The starting design is an antibody Fv, a heavy chain (HC) paired with a light chain (LC), and its target is an alpha-glucosidase from Flavobacteriaceae, possibly just one domain of it. The Fv has no reliably predicted way of sitting on the target. All structures here are models, and every effect on binding comes from a computed interface score rather than an experiment.

Target sequence: MDESRILNSKMGEYITTARRSKNDWFVGSVMNQKGGVLDIDLNFLEEGKIYEVTFYEDTPETDCKTNPPEAYQIRKAKVKKGDVIKANMAPGGGHCMWIKSE

Starting design: VH: QVQLVQSGAEVKKPGSSVKVSCKSSGGGDSYDAISWVRQAPGQGLDWMGGILLQVRLPAYAQKFQGRVTISADIFSNTAYMELNSLTSEDTAVYFCAREPFGPIPHNNEVWGQGTTVTVSS VL: QSALTQPPAVSGTPGQRVTISCSGSDSNYESYGLNWYQQFPGTAPKLLIYSWPDRDSVVPDRFSGSKSGTSASLAISGLQSEDEAEYYCAAWSNFWFNWVFGGGTQLTVL

Predicted starting complex, target first:
Amino acid sequence: MDESRILNSKMGEYITTARRSKNDWFVGSVMNQKGGVLDIDLNFLEEGKIYEVTFYEDTPETDCKTNPPEAYQIRKAKVKKGDVIKANMAPGGGHCMWIKSE
Amino acid sequence: QVQLVQSGAEVKKPGSSVKVSCKSSGGGDSYDAISWVRQAPGQGLDWMGGILLQVRLPAYAQKFQGRVTISADIFSNTAYMELNSLTSEDTAVYFCAREPFGPIPHNNEVWGQGTTVTVSS
Amino acid sequence: QSALTQPPAVSGTPGQRVTISCSGSDSNYESYGLNWYQQFPGTAPKLLIYSWPDRDSVVPDRFSGSKSGTSASLAISGLQSEDEAEYYCAAWSNFWFNWVFGGGTQLTVL
């Protein structure tokens, strides 16, 4: 692991970190029991490059109290510097991005 | 280099609780998490939960939900795991581990020496 | 009752290559990262190998890991008597703190 940053955080509520390994970025977010949506700004990416992101995210049916913790979806998309990702998290849930340089 | 030192062995009666401490020394990253893992005699490793140190946000394994409380004191660099309503099935060695937060490669993970908790009547 | 299944025991002789398997019971484990731990009696586990989905692990020396679908394996080449230990696979989910350990495999060096 080559670099780490806190992108956003609030005591007792949530945290988003970004960590770089070579040319890949790993962005992880967790929230407390309220859940919600975080906006994640990808301004740390290199200008002029296109990235493939794999999302590991909660679904609307995810609920840590009633549904299995593994209730989530995996999807892929293209992103670039400056894109804003809406990370939707169930109560006690999480959100994860593997951002791969092409 | 980060080191984790845990509190000493404990002998407890059924129905009581135990609180194990895990003190970090030698630096460390405020982005780290502390996880708690136990191992009953002759058995495998069983993750109990953990806490994100920067925001003091705990998470618990479903098996232990409601019986375990995990906390941290940033000023003393110490994390705590408290397990309530003990039974003989809780007899185990309890380990803490410090690791980077997030779904990333973990090559700088550190473990404490373990704390033996014996629950007997 | 672990979601990750390992054989309880594996043995080999010095110089041989042995493998320890780890298989998930849930297709969701195909996307999880997977670690391997080594534990000697009376000591804490030690991270031996780590992995990330679609990437090979970074492993010094004679230890190597691989993952395909819900299955993974740890290979130990040039087996030595010092390798006799318990070995655990562990998976973590995109919920960062949801660690699941396999049941463990006792490696005996004959």

Numbering runs sequentially along each chain, and residues marked HC or LC belong to the antibody.

## HC 55 and LC 98

The mutant with HC Val55 to Ile in CDR-H2 and LC Asn98 to Gln in CDR-L3 ranks worse than the start. Each mutation adds one carbon without altering the side chain's character. Neither design has a dependable placement, so contacts cannot explain the difference.

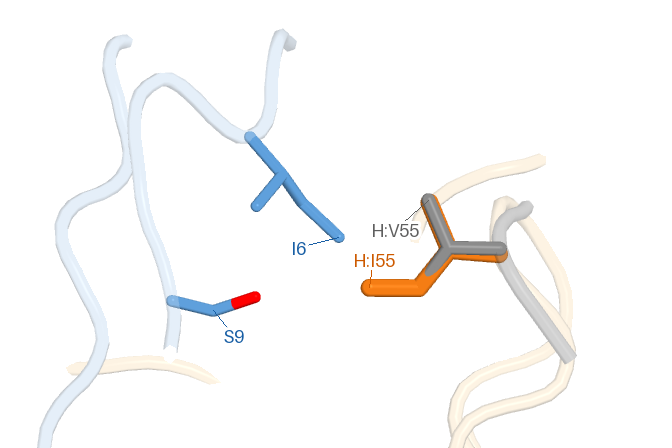
HC Val55 to Ile near target Ile6 and Ser9, with the old binder laid onto the new pose, the old side chain gray, the new one orange and target residues blue. In every panel, a dashed line is a polar contact in that particular model; some don't hold up in repeat predictions, and the text doesn't count them.

## HC 55 alone

HC Val55 to Phe underperforms the start in silico. An aromatic ring offers more hydrophobic surface and needs more room, but the binding mode remains uncertain and I cannot tell which matters.

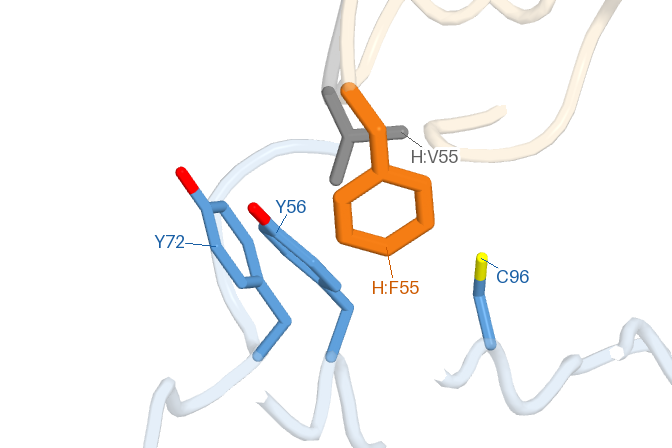
HC Val55 to Phe with target Tyr56, Tyr72 and Cys96, the old binder laid onto the new pose.

## HC 57 and LC 52

Combining HC Leu57 to Phe in CDR-H2 with LC Trp52 to Asn in CDR-L2 is predicted to be deleterious. One loop gains a ring while the other trades a ring for a small amide. Again there is no trustworthy complex to interpret, and the start remains the best design so far.

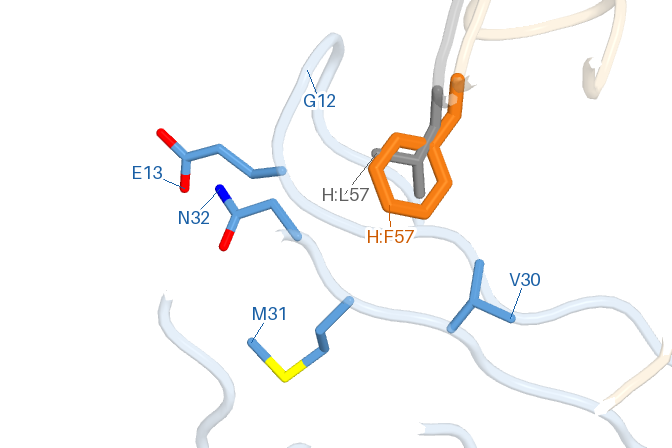
HC Leu57 to Phe with target Gly12, Glu13, Val30, Met31 and Asn32.

## HC 104 and LC 94

HC Ile104 to Pro in CDR-H3, together with LC Asn94 to His in CDR-L3, outperforms the start in silico. The Fv now takes up a defined position. HC Pro104 rests against target Met1 and Phe26. LC His94 packs against target Tyr56, Tyr72 and Gly94, and hydrogen bonds to target Asp58 and the Gly94 backbone.

Proline may stiffen its loop while offering a compact nonpolar face. Histidine plausibly suits a site that has both aromatic rings and polar partners. The credit cannot be divided, and both mutations are carried forward in the best design so far.

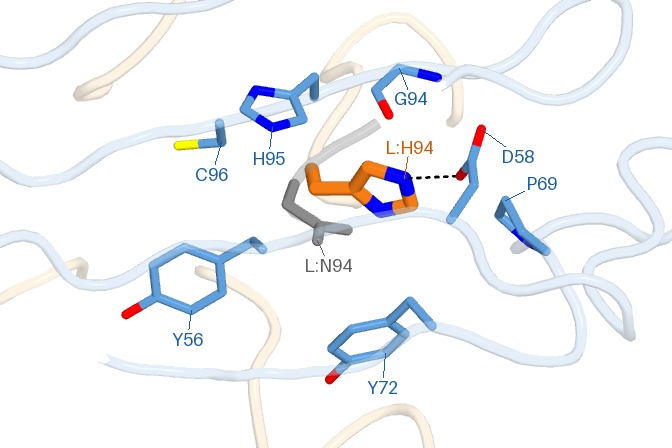
LC Asn94 to His among target Tyr56, Asp58, Tyr72 and Gly94.

## HC 104 and HC 106

Two CDR-H3 mutations, HC Pro104 to Gln and HC His106 to Gln, rank far worse than the best design so far. HC Pro104 lies against target Met1 and Phe26, while HC His106 only grazes target Met1 and Arg19. With the glutamines, the placement becomes uncertain. Putting a flexible, polar chain in place of proline beside hydrophobic partners seems the likelier cause, though neither mutation is tested alone.

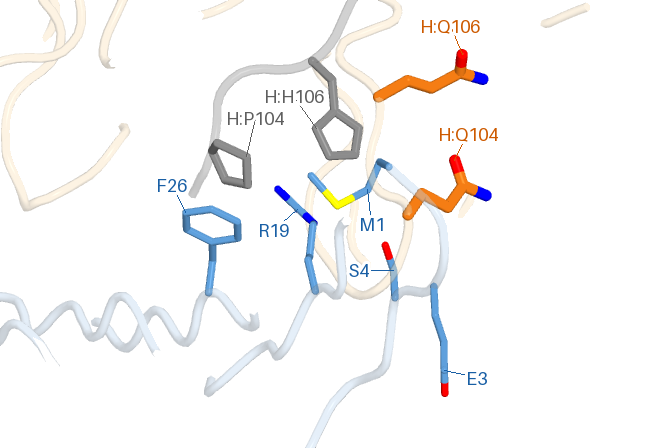
HC Pro104 to Gln and HC His106 to Gln near target Met1, Arg19 and Phe26, laid onto the earlier pose.

## HC 102

HC Gly102 to Arg, in CDR-H3, makes the Fv much less likely to bind, by the model. The glycine just brushes target Thr17 and Arg19, and the mutant has no settled binding mode. Arginine may crowd this spot, repel target Arg19 or disfavor a backbone shape that glycine allows. As a single mutation, it shows that a position with little contact can still matter greatly.

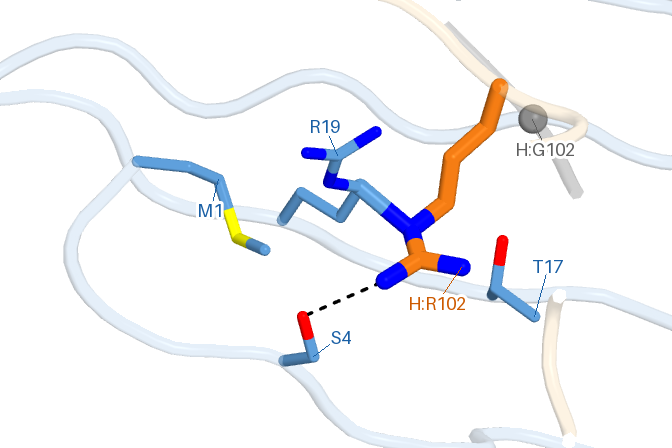
HC Gly102 to Arg with target Met1, Ser4, Thr17 and Arg19.

## HC 30 and HC 100

The pairing of HC Ser30 to Leu in CDR-H1 with HC Pro100 to Ile in CDR-H3 is far inferior by the score. HC Ser30 has no consistent partner and HC Pro100 only skims target Arg19, yet the mutant cannot be placed reliably. Such light contacts explain little. The proline may help shape its loop, or the leucine may be poorly accommodated.

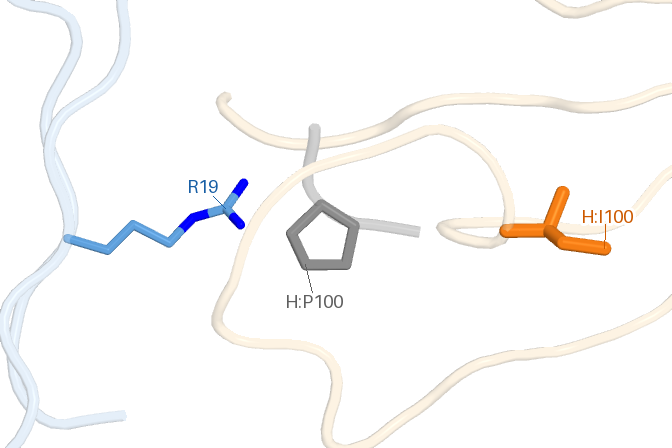
HC Pro100 to Ile beside target Arg19, laid onto the earlier pose.

## HC 31 and LC 96

HC Tyr31 to Asn in CDR-H1, with LC Trp96 to Tyr in CDR-L3, is predicted to be strongly deleterious. In the best design so far, HC Tyr31 leans on target Ser4 and Ile6, and LC Trp96 covers target Gly28, Ser29 and Cys96. Both replacements are smaller and more polar, so lost packing at either site could be why the mutant lacks a clear placement.

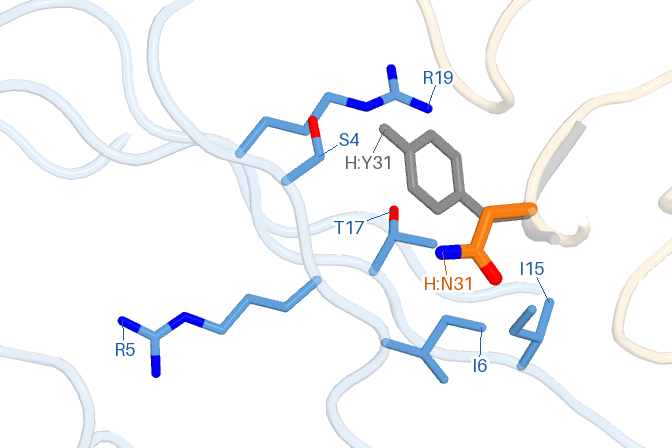
HC Tyr31 to Asn near target Ser4, Ile6 and Thr17, laid onto the earlier pose.

## HC 31 and LC 96 again

HC Tyr31 to Val, again with LC Trp96 to Tyr, also ranks far worse, and its position on the target is just as uncertain. A nonpolar residue facing target Ile6 is therefore not enough to rescue the pair. Suspicion falls on the shared LC mutation, although valine and asparagine could both be too short.

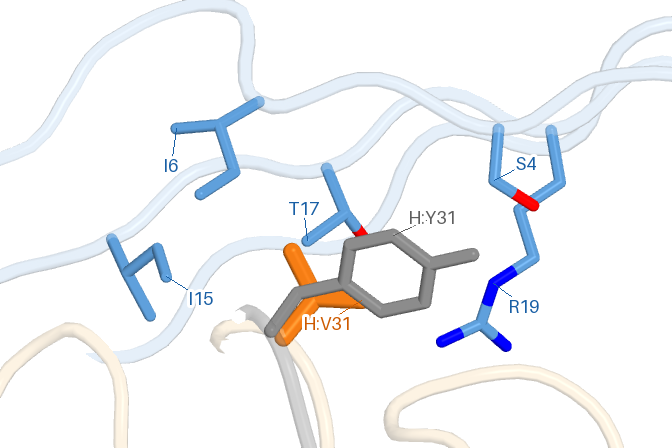
HC Tyr31 to Val near target Ser4, Ile6 and Thr17, laid onto the earlier pose.

## HC 100 and LC 52

The mutant carrying HC Pro100 to Glu and LC Trp52 to Pro underperforms the best design so far in silico. LC Trp52 packs against target Phe26, Tyr56 and Cys96, a broad patch that proline could hardly cover. Glutamate might pair with target Arg19, which HC Pro100 lightly touches, but the model gives no dependable complex to support that idea.

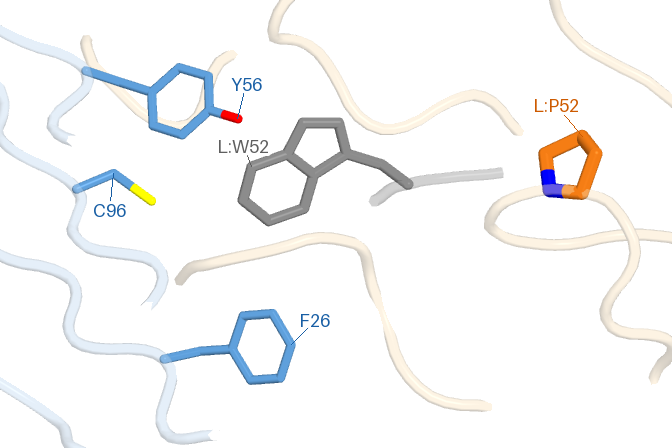
LC Trp52 to Pro with target Phe26, Tyr56 and Cys96, laid onto the earlier pose.

## LC 28 and LC 96

With LC Asn28 to Val in CDR-L1 and LC Trp96 to Val, the Fv is much less likely to bind, by the model. LC Asn28 hydrogen bonds to the backbone of target Glu70 and, through its own backbone, to target Tyr72. Valine has no side-chain hydrogen bonds to offer, and at LC 96 it has far less surface to lay over target Gly28, Ser29 and Cys96. The placement is lost, as with each earlier replacement of this tryptophan, though always alongside a second mutation.

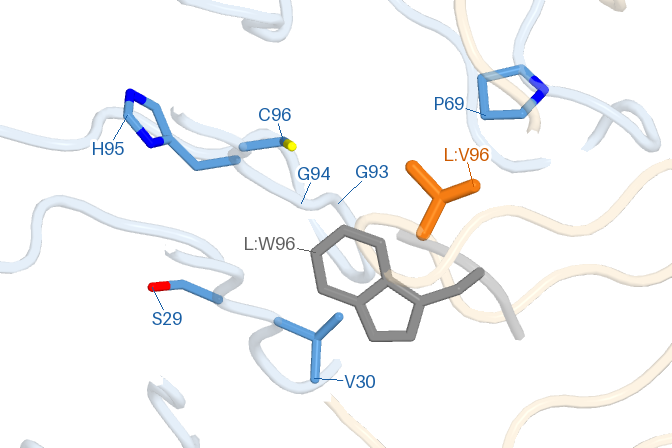
LC Trp96 to Val near target Ser29, Val30 and Cys96, laid onto the earlier pose.

## HC 52 and LC 32

HC Leu52 to Glu in CDR-H2, plus LC Tyr32 to Met in CDR-L1, is far inferior by the score. HC Leu52 sits at the edge of target Ile15 and Val30, an unpromising place for a charge. LC Tyr32 packs against target Pro68 and Tyr72 and hydrogen bonds to the target Pro69 backbone, but methionine has neither its ring nor its hydroxyl. Either mutation could account for the unresolved binding mode.

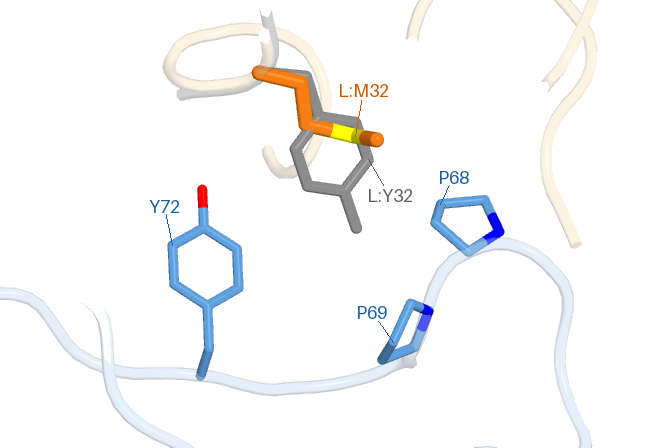
LC Tyr32 to Met with target Pro68, Pro69 and Tyr72, laid onto the earlier pose.

## HC 31 and LC 100

HC Tyr31 to Met, with LC Val100 to His in CDR-L3, ranks better than the best design so far. HC Met31 keeps the contacts with target Ser4 and Ile6 and adds target Thr17, perhaps because its long, flexible chain molds to these strands. Where LC Val100 scarcely reached target Asn67 and Pro68, histidine packs against both and hydrogen bonds to the side chain and backbone of that asparagine.

Elsewhere, LC Asn28 loses both its hydrogen bonds and LC Trp96 loses contact with target Gly28. The gains apparently outweigh these losses, and both mutations are kept, their separate contributions unknown.

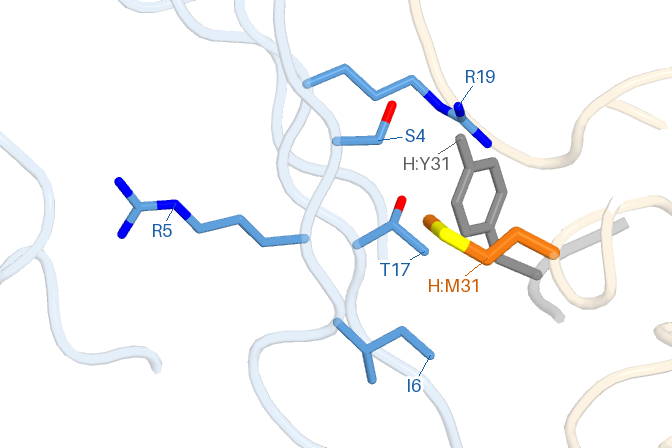
HC Tyr31 to Met with target Ser4, Ile6 and Thr17.

## LC 52 and LC 95

LC Trp52 to Tyr, together with LC Phe95 to Val in CDR-L3, is predicted to be strongly deleterious against the new best design so far. LC Trp52 now contacts target Tyr56, Cys96 and Trp98, while LC Phe95 lies on target Cys64, Pro69, Gly93 and Gly94. Glycines let a flat ring approach the backbone closely, which branched valine would imitate poorly. Shrinking both side chains probably costs too much packing, and the mutant has no clear placement.

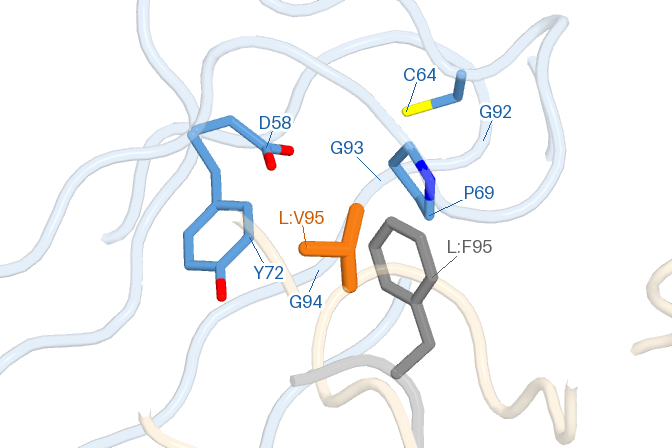
LC Phe95 to Val near target Cys64, Pro69, Gly93 and Gly94, laid onto the earlier pose.

## HC 56

HC Arg56 to Tyr, in CDR-H2, is superior by the score and is carried forward. Both side chains pack against target Met11, so no new partner explains the gain. An uncharged ring may simply suit methionine better, since sulfur and aromatic rings interact favorably.

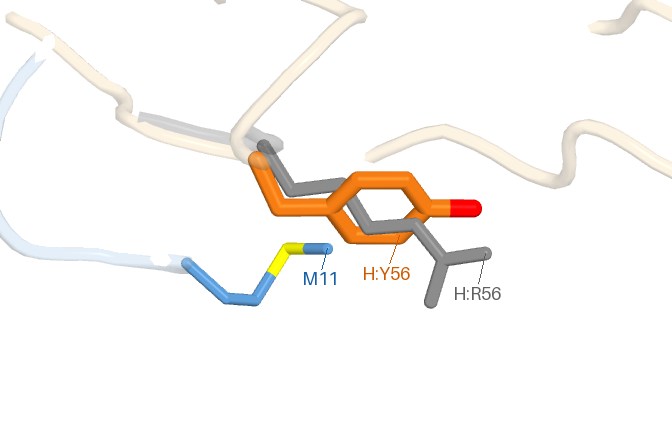
HC Arg56 to Tyr beside target Met11.

## What the target wants

This last mutant is the best overall, carrying HC Met31, Tyr56 and Pro104 with LC His94 and His100. It ranks far better than the start, although its predicted interface is only moderately confident.

Final design: VH: QVQLVQSGAEVKKPGSSVKVSCKSSGGGDSMDAISWVRQAPGQGLDWMGGILLQVYLPAYAQKFQGRVTISADIFSNTAYMELNSLTSEDTAVYFCAREPFGPPPHNNEVWGQGTTVTVSS VL: QSALTQPPAVSGTPGQRVTISCSGSDSNYESYGLNWYQQFPGTAPKLLIYSWPDRDSVVPDRFSGSKSGTSASLAISGLQSEDEAEYYCAAWSHFWFNWHFGGGTQLTVL

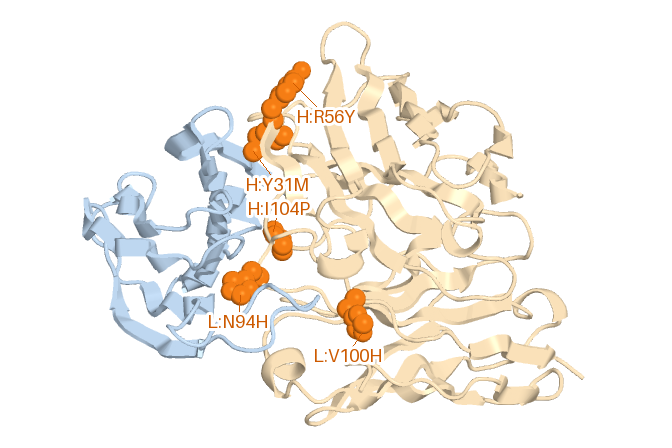
The final complex, with the target pale blue, the binder pale orange and side chains that differ from the start as orange spheres.

The predictions favor largely nonpolar packing across the target's strands. HC Met31, Gln54, Val55 and Phe101 together cover target Ile6, Ile15, Thr17 and Val30, with HC Tyr56 against target Met11. Backbone hydrogen bonds join HC Val55 to target Gly12 and HC Phe101 to target Arg19. Target Phe26 takes compact rings from HC Pro103, HC Pro104 and LC Pro53, and a large aromatic from LC Trp52, which also reaches target Tyr56, Cys96 and Trp98.

The target's loops appear to prefer rings, especially those that can hydrogen bond. LC His94 engages target Asp58 and Gly94, LC His100 engages target Asn67, and LC Tyr32 packs against target Tyr56 and Tyr72.

The clearest thing to avoid is arginine at HC 102. Paired mutations also argue, less directly, against replacing the prolines at HC 100 and 104, putting a charge at HC 52, or shrinking the aromatics at LC 32, 52, 95 and 96, though the last two are not among the final design's main contacts.